The target is a Tim8-like subunit of the mitochondrial import inner membrane translocase from darkling beetles (Tenebrionidae), possibly just one domain of the protein. Its site is a helical surface where hydrophobic side chains lie among charged and polar ones.

Target sequence: MSEENSVKQLQDILVAEREIAEIAEQIHEFNELCWDKCVYNVGKKLDSKTETCLTNCVNRFIDVSFLITNRFAQLLEKRINNV

Starting binder, an 85-residue minibinder with three helices: HISFAELLALLPLVVSAMREAGASPEAIKRMLEILIEIMEEVEEEYEEEYEELDEDDPDREAGLDAVRRHARTFMRVARALIAEQ

Co-folded model of the target and the binder:
């Protein structure tokens, strides 16, 4: 009985670790995209143009995270309520 | 409010809850496919908005890339769960 709860807790931890890994992969992939788009002078110090480009790229990522999540929730509620 | 990270984390929790309720693997796959369809609609909606920006607007390509990355990550997680059913 208590062993079943321990197995469930371990399973929940493994699922959470998998999702954390997916999020970390998304962050790494997006950081590489922003870097590739904005940084073209390898070996040079980052200038203000490059910092502005990186800042814009990251800010769009953050903005989209909120927009997509909120819209997904709205459309999901619409599907549920149209049953 | 939930974050995108919390949204991704809900996918395996929904699967787990459906299994506990006795849902068949096919019912779980169907639910995940519906969630993918919803994300495809969200992706398409925002792609259209960003594509309407001027070609030289810095938000256009950055926004398109961001939308596509979020949708790709969500669908990758959902499709992995489908394959496990």
């Amino acid at each position: 009985m208590s062993e079943e709860n321990s197995v469930k807790q371990l399973q929940d931890i493994l699922v959470a670790e998998r999702e954390i890994a997916e999020i970390a992969e998304q962050i790494h992939e997006f950081n590489e995209l922003c870097w590739d788009k904005c940084v073209y002078n390898v070996g040079k110090k980052l200038d203000s143009k490059t910092e502005t480009c990186l800042t814009n790229c990251v800010n769009r990522f953050i903005d989209v995270s909120f927009l997509i999540t909120n819209r997904f929730a709205q459309l999901l509620e619409k599907r549920i309520n149209n049953v | 409010h939930i974050s995108f990270a919390e949204l991704l984390a809900l996918l395996p929790l929904v699967v787990s809850a459906m299994r506990e309720a006795g849902a068949s693997p096919e019912a779980i796959k169907r639910m995940l496919e519906i969630l993918i369809e919803i994300m495809e609609e969200v992706e398409e909606e925002y792609e259209e908005e960003y594509e309407e920006l001027d070609e030289d607007d810095p938000d256009r390509e950055a926004g398109l890339d961001a939308v596509r990355r979020h949708a790709r990550t969500f669908m990758r997680v959902a499709r992995a769960l489908i394959a496990e059913q």

Nothing here is measured in a laboratory: all structures and outcomes are computed. Each mutant is made from, and compared with, the best design so far, called the incumbent. Mutations are always in the binder, and target residues are marked as such.

## Mutant 1

What does F4Y+V67N, in helices 1 and 3, do to the starting design?

Prediction: It is far less likely to bind, by the model. F4 lies against target Q26 and I68, and V67 against target V64. Added polarity may suit these spots poorly, but the mutant cannot be placed reliably, so its contacts are unknown.

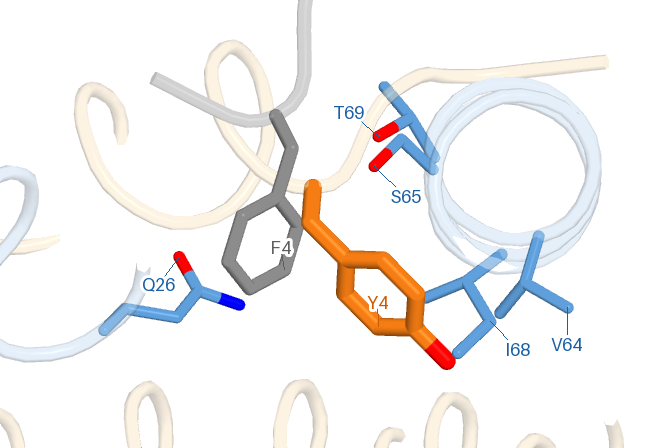
F4Y laid onto the earlier pose near target Q26, I68 and T69, with the old side chain gray, the new orange and target residues blue. These views use one predicted model apiece and draw its polar contacts as dashes; some don't hold up in repeat predictions, and the text doesn't count them.

## Mutant 2

How does E41Q+Y46F+P58Q, in helices 2 and 3, fare?

Prediction: It is predicted to bind more tightly and becomes the incumbent. Q41 trades a salt bridge with target R79 for contact with target L75. F46, lacking the hydroxyl, keeps target L67 and R71 and adds I68, plausibly a better hydrophobic fit. Q58 gains a backbone hydrogen bond with target K37. Any of the three could be responsible.

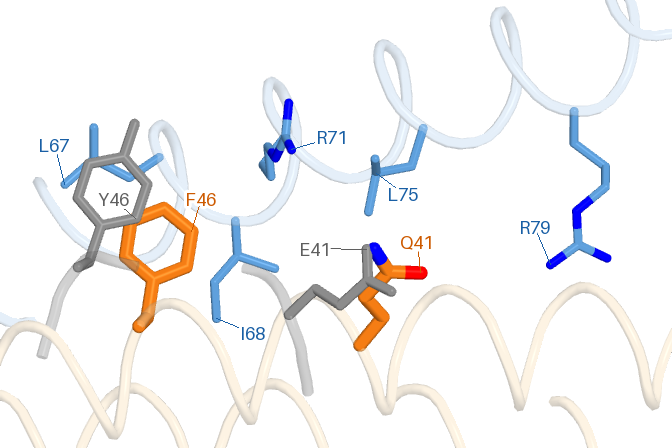
Y46F and E41Q with target L67, I68, R71, L75 and R79.

## Mutant 3

What follows from F4L+Q41M+Y50E?

Prediction: The combination is predicted to be strongly deleterious. L4 loses target I68, while M41 keeps target L75. E50 pairs with target R60 but gives up target V64, and binder D59 loses its own bridge to that arginine. The new ion pair seems a poor exchange for two aromatic rings.

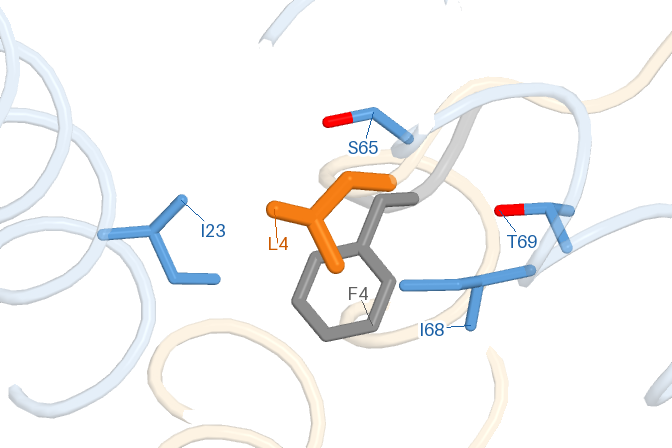
F4L with target S65, I68 and T69.

## Mutant 4

And E45K+F74M+L81E?

Prediction: Much weaker binding is predicted. E45 forms a salt bridge with target R71, whereas K45 puts like charges together, a plausible cause of the loss. M74 still meets target F72, but E81 drops leucine's contact with target D12, and the whole binder shifts.

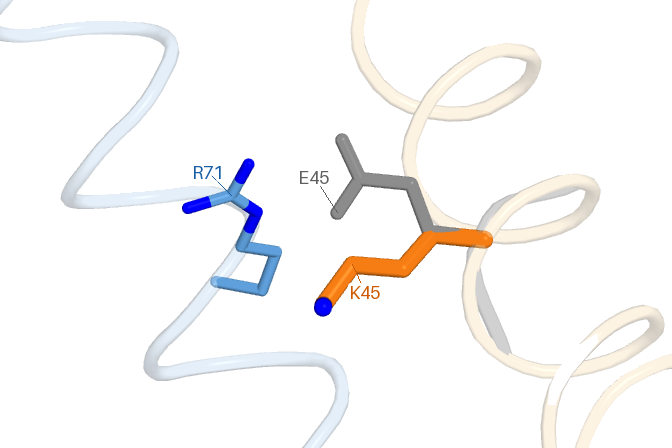
E45K beside target R71, with the old binder laid onto the new pose.

## Mutant 5

Does F4M+R19Q+G63S help or hurt?

Prediction: This mutant is predicted to bind more weakly. M4 touches target T69 instead of I68. Q19, being uncharged, loses arginine's salt bridge with target D12, along with contacts to target N5 and K8. S63 remains marginal, so the helix 1 changes look the likelier causes.

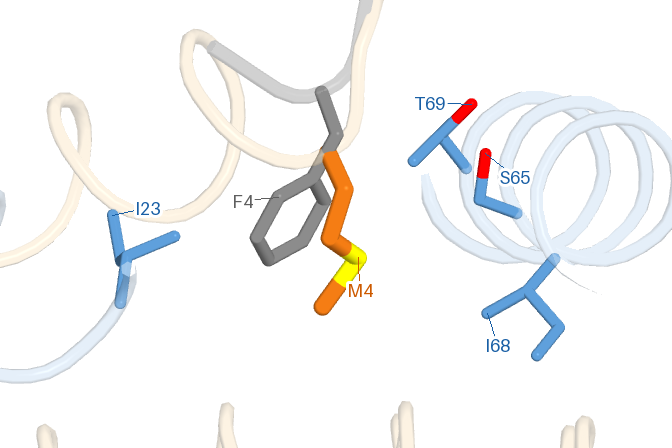
F4M with target S65, I68 and T69.

## Mutant 6

What is the effect of V15I+H70N?

Prediction: By the model, binding becomes less likely. Binder position 15 only grazes the target either way. H70, in helix 3, spans target F61, V64, S65 and I68 and hydrogen-bonds to the serine. The smaller N70 reaches only target S65 and I68, without that bond, which probably explains the decline.

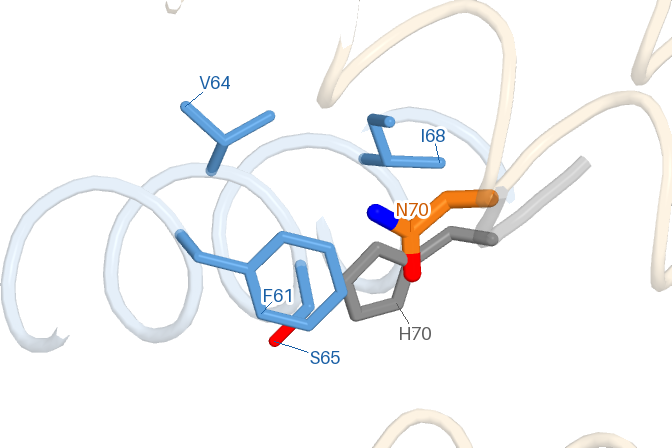
H70N with target F61, V64, S65 and I68.

## Mutant 7

How does E61S+R69L, both in helix 3, compare?

Prediction: The pair is predicted to be beneficial and is carried forward. S61 hydrogen-bonds to target K37, which the glutamate hardly reached. L69 gives up arginine's hydrogen bond to target Q26 and salt bridge with target E29, yet packs against both and against target F30. Covering that aromatic ring may help, though neither mutation is tested alone.

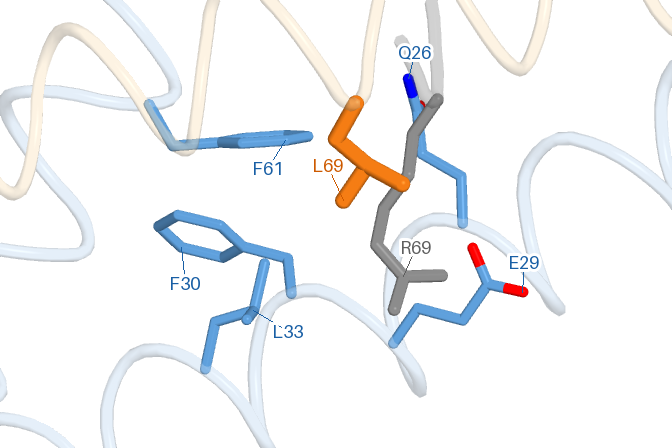
R69L with target Q26, E29, F30 and F61.

## Mutant 8

What happens with L69T+H70N?

Prediction: The model makes it far less likely to bind. T69 retains target E29 but loses Q26 and F30. N70 gains a hydrogen bond to target Q26 while leaving target F61. Two small polar side chains apparently cannot cover these phenylalanines.

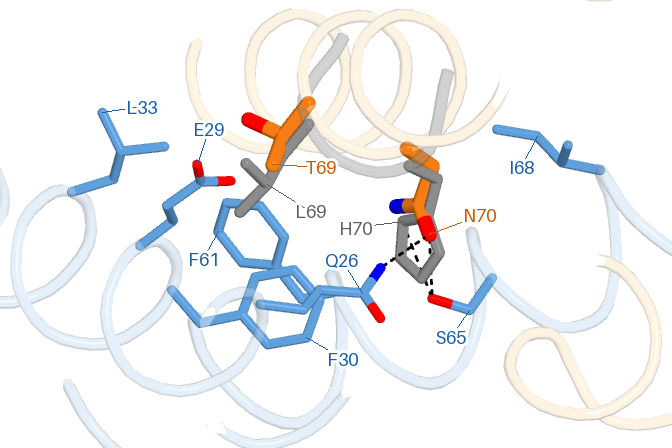
H70N and L69T with target Q26, E29, F30, F61, S65 and I68.

## Mutant 9

What about I38L+M39K, in helix 2?

Prediction: These mutations are predicted to be deleterious together. L38 keeps target F72, L75 and L76 but loses R79. K39 keeps target F72, loses I68 and brings a charge to a hydrophobic patch, where shedding water is probably costly.

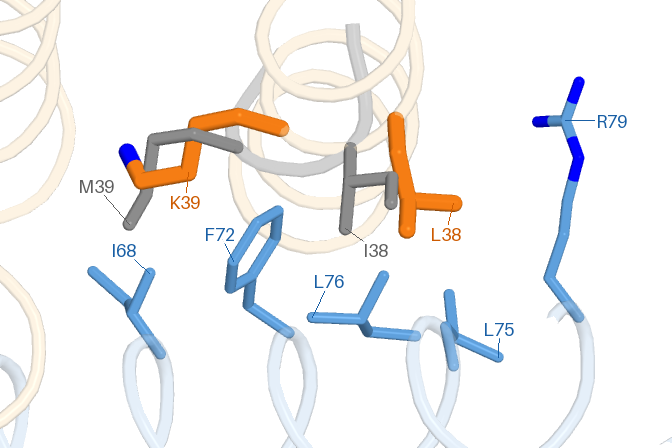
I38L and M39K with target I68, F72, L75, L76 and R79.

## Mutant 10

What does E84D, at the end of helix 3, do alone?

Prediction: It is predicted to bind more tightly and takes over as incumbent. Both acids form a salt bridge with target R18. The shorter one may draw the helix closer, since binder A80 now touches that arginine too. Helix 1 loses some packing, so the contacts only partly explain the gain.

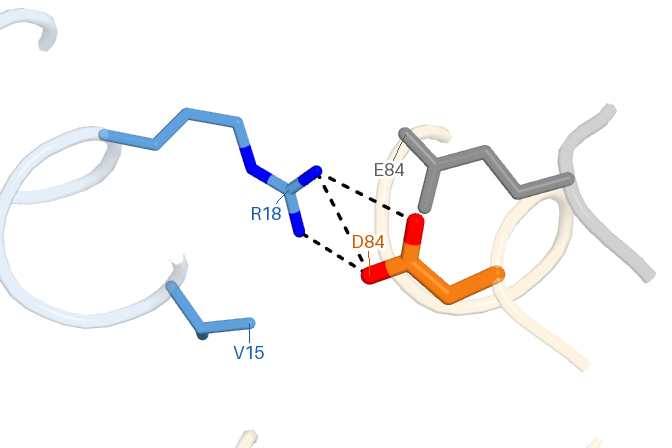
E84D with target V15 and R18.

## Mutant 11

Where does R72Q+A80E lead?

Prediction: The mutant is expected to bind more weakly. Q72 loses the salt bridge with target E29. E80 gains one with target R18 but sits near target E22, where repulsion may offset it.

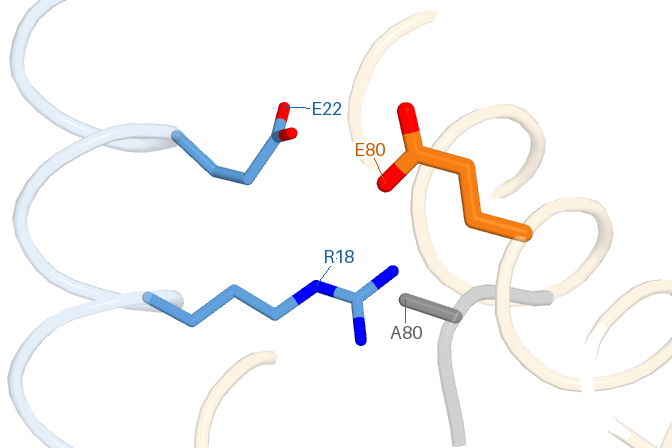
A80E with target R18 and E22.

## Mutant 12

How does helix 3 respond to L69F+R76V+D84E?

Prediction: A strongly deleterious effect is predicted. F69 meets target F61 in place of Q26, E29 and F30. V76 forfeits salt bridges with target E22 and E29, and the restored E84 no longer holds target R18. Losing charge pairs along the helix plausibly contributes.

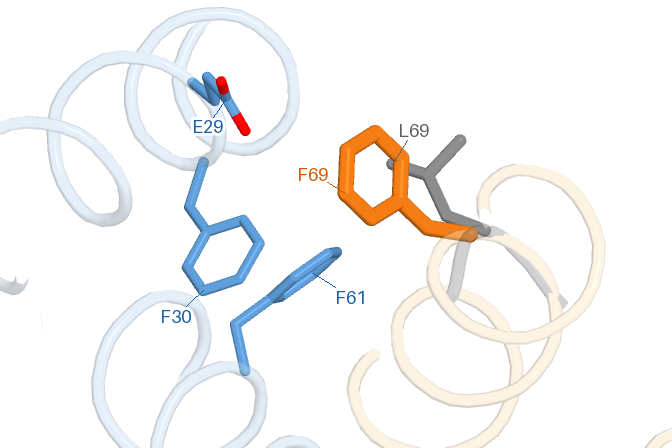
L69F with target E29, F30 and F61, the old binder laid onto the new pose.

## Mutant 13

What comes of S61Q+H70Y+T73H?

Prediction: It is less likely to bind, by the model. Y70 keeps histidine's packing, adds target Q26 and hydrogen-bonds to the backbone of target F61. H73 hydrogen-bonds to target E29. However, Q61 loses target K37, and binder P12 and Y50 lose packing. The larger rings may disturb the fit elsewhere.

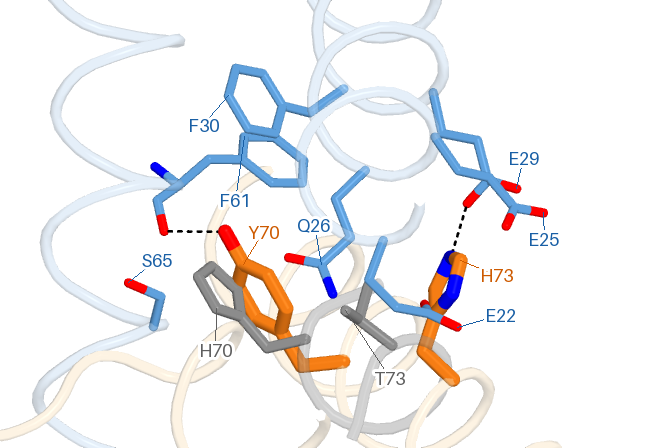
H70Y and T73H with target E25, Q26, E29, F61 and S65.

## Mutant 14

How does H1V+F4I+V67S fare?

Prediction: This one is predicted to bind much more weakly. At the N-terminus, V1 gains target F66 and N70, and I4 makes backbone hydrogen bonds with target S65 and T69. But S67 hardly reaches target V64 and I68, which valine covers. As in mutant 1, a polar residue here is suspect, though both mutants also replace F4.

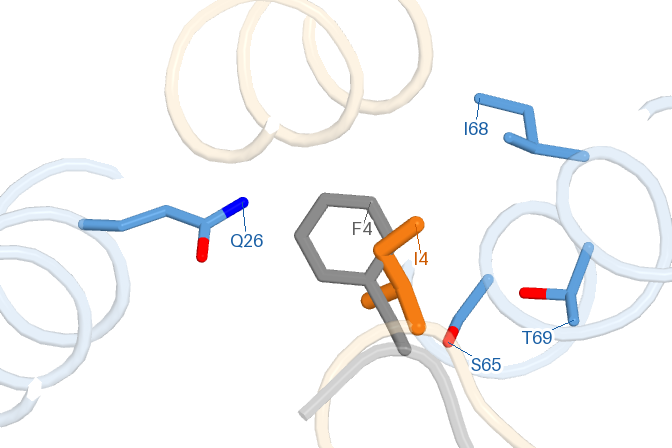
F4I with target Q26, S65, I68 and T69.

## Mutant 15

What does E20D+I34V+E37W change?

Prediction: It is predicted to be neutral, and the incumbent stays. D20 gains a salt bridge with target K8, V34 loses target R79, and W37, like the glutamate, only brushes that arginine. These peripheral changes may be minor or may cancel.

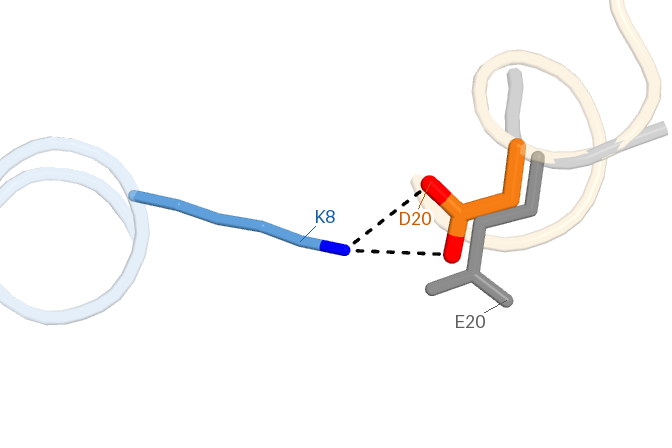
E20D with target K8.

## Mutant 16

What is the outcome of P12F+G63S?

Prediction: Weaker binding is predicted. F12, in helix 1, adds target R18 to proline's contacts with target V15 and E19, and S63 hydrogen-bonds to target R60. These gains do not explain the result. Helix 3 may be displaced, since binder V67 loses target V64 and binder R72 its bridge to target E29.

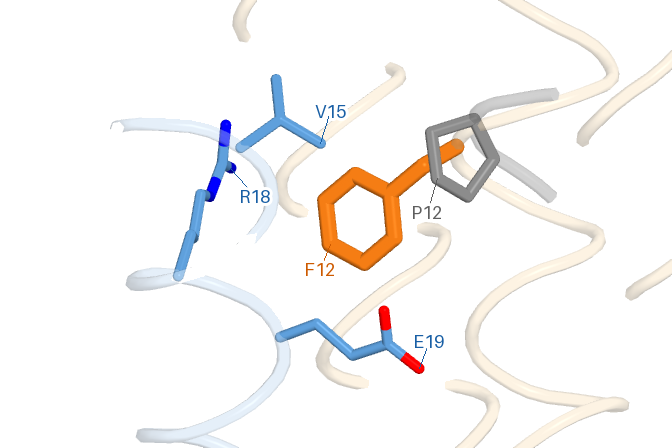
P12F with target V15, R18 and E19.

## Mutant 17

Does I2M, in the N-terminal loop, matter?

Prediction: Modelled binding is about the same, so the mutation is not kept. Either hydrophobic side chain rests on target T69, suggesting some tolerance of shape here.

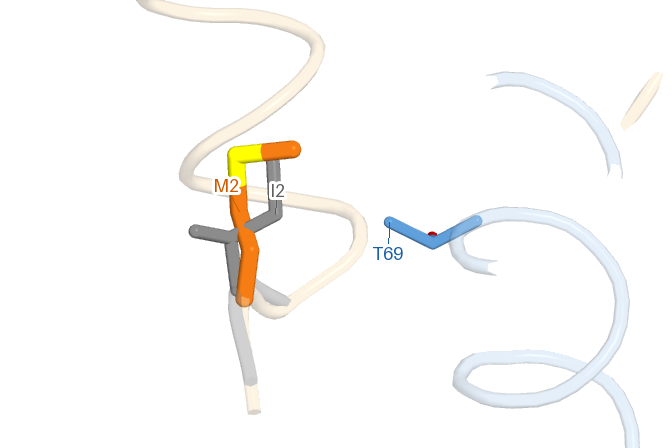
I2M with target T69.

## Mutant 18

What does A62D+R72K+R76K, in helix 3, do?

Prediction: The set is predicted to be beneficial and is kept. D62 retains alanine's contacts with target C57 and R60 and adds a salt bridge with target K37. K72 still pairs with target E29, while K76 keeps target E22 but lets go of E29. The new ion pair is a plausible source of the gain, but is not isolated.

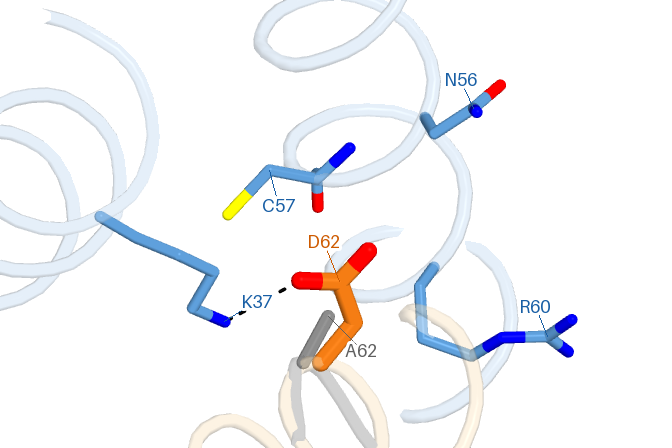
A62D with target K37, C57 and R60.

## What the target wants

Mutant 18 is the best design overall. It carries E41Q+Y46F+P58Q+E61S+A62D+R69L+R72K+R76K+E84D, has a confidently modelled interface, and is far more likely to bind than the start, by the model.

Final sequence: HISFAELLALLPLVVSAMREAGASPEAIKRMLEILIEIMEQVEEEFEEEYEELDEDDQDRSDGLDAVRLHAKTFMKVARALIADQ

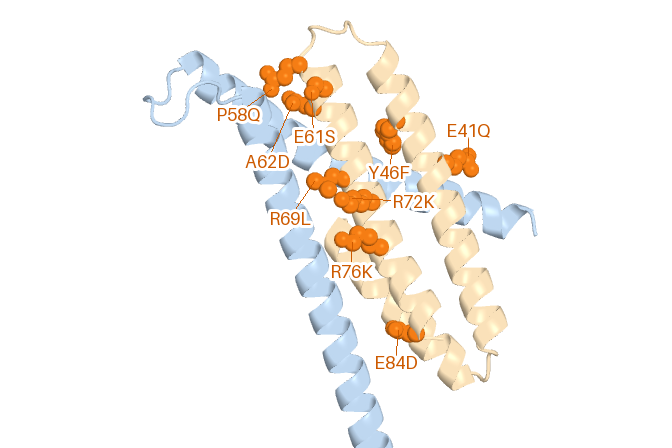
The final complex, target pale blue and binder pale orange, with side chains that differ from the start as orange spheres.

Since most mutations come in groups, preferences at single positions are largely inferred. The predictions favor a hydrophobic center: binder I38, M39, V42, F46, V67 and F74 over the patch formed by target L67, I68, F72, L75 and L76. Beside it, binder L69 and H70 cover target F30 and F61, and Y50 covers target V64. Every mutant replacing binder F4 fares worse, although its contacts do not fully explain why.

Around this center, the predictions favor complementary charge. Binder acids E45, D59 and D84 face target R71, R60 and R18 respectively, with aspartate preferred at 84. Binder D62 and D65, helped by the small polar S61, meet target K37, and binder K72 and K76 face target E29 and E22.

The predictions disfavor polar or charged replacements at binder positions 39 and 67, small polar residues at 69 and 70, like charges side by side, and bulk or new ion pairs that come at the expense of existing packing.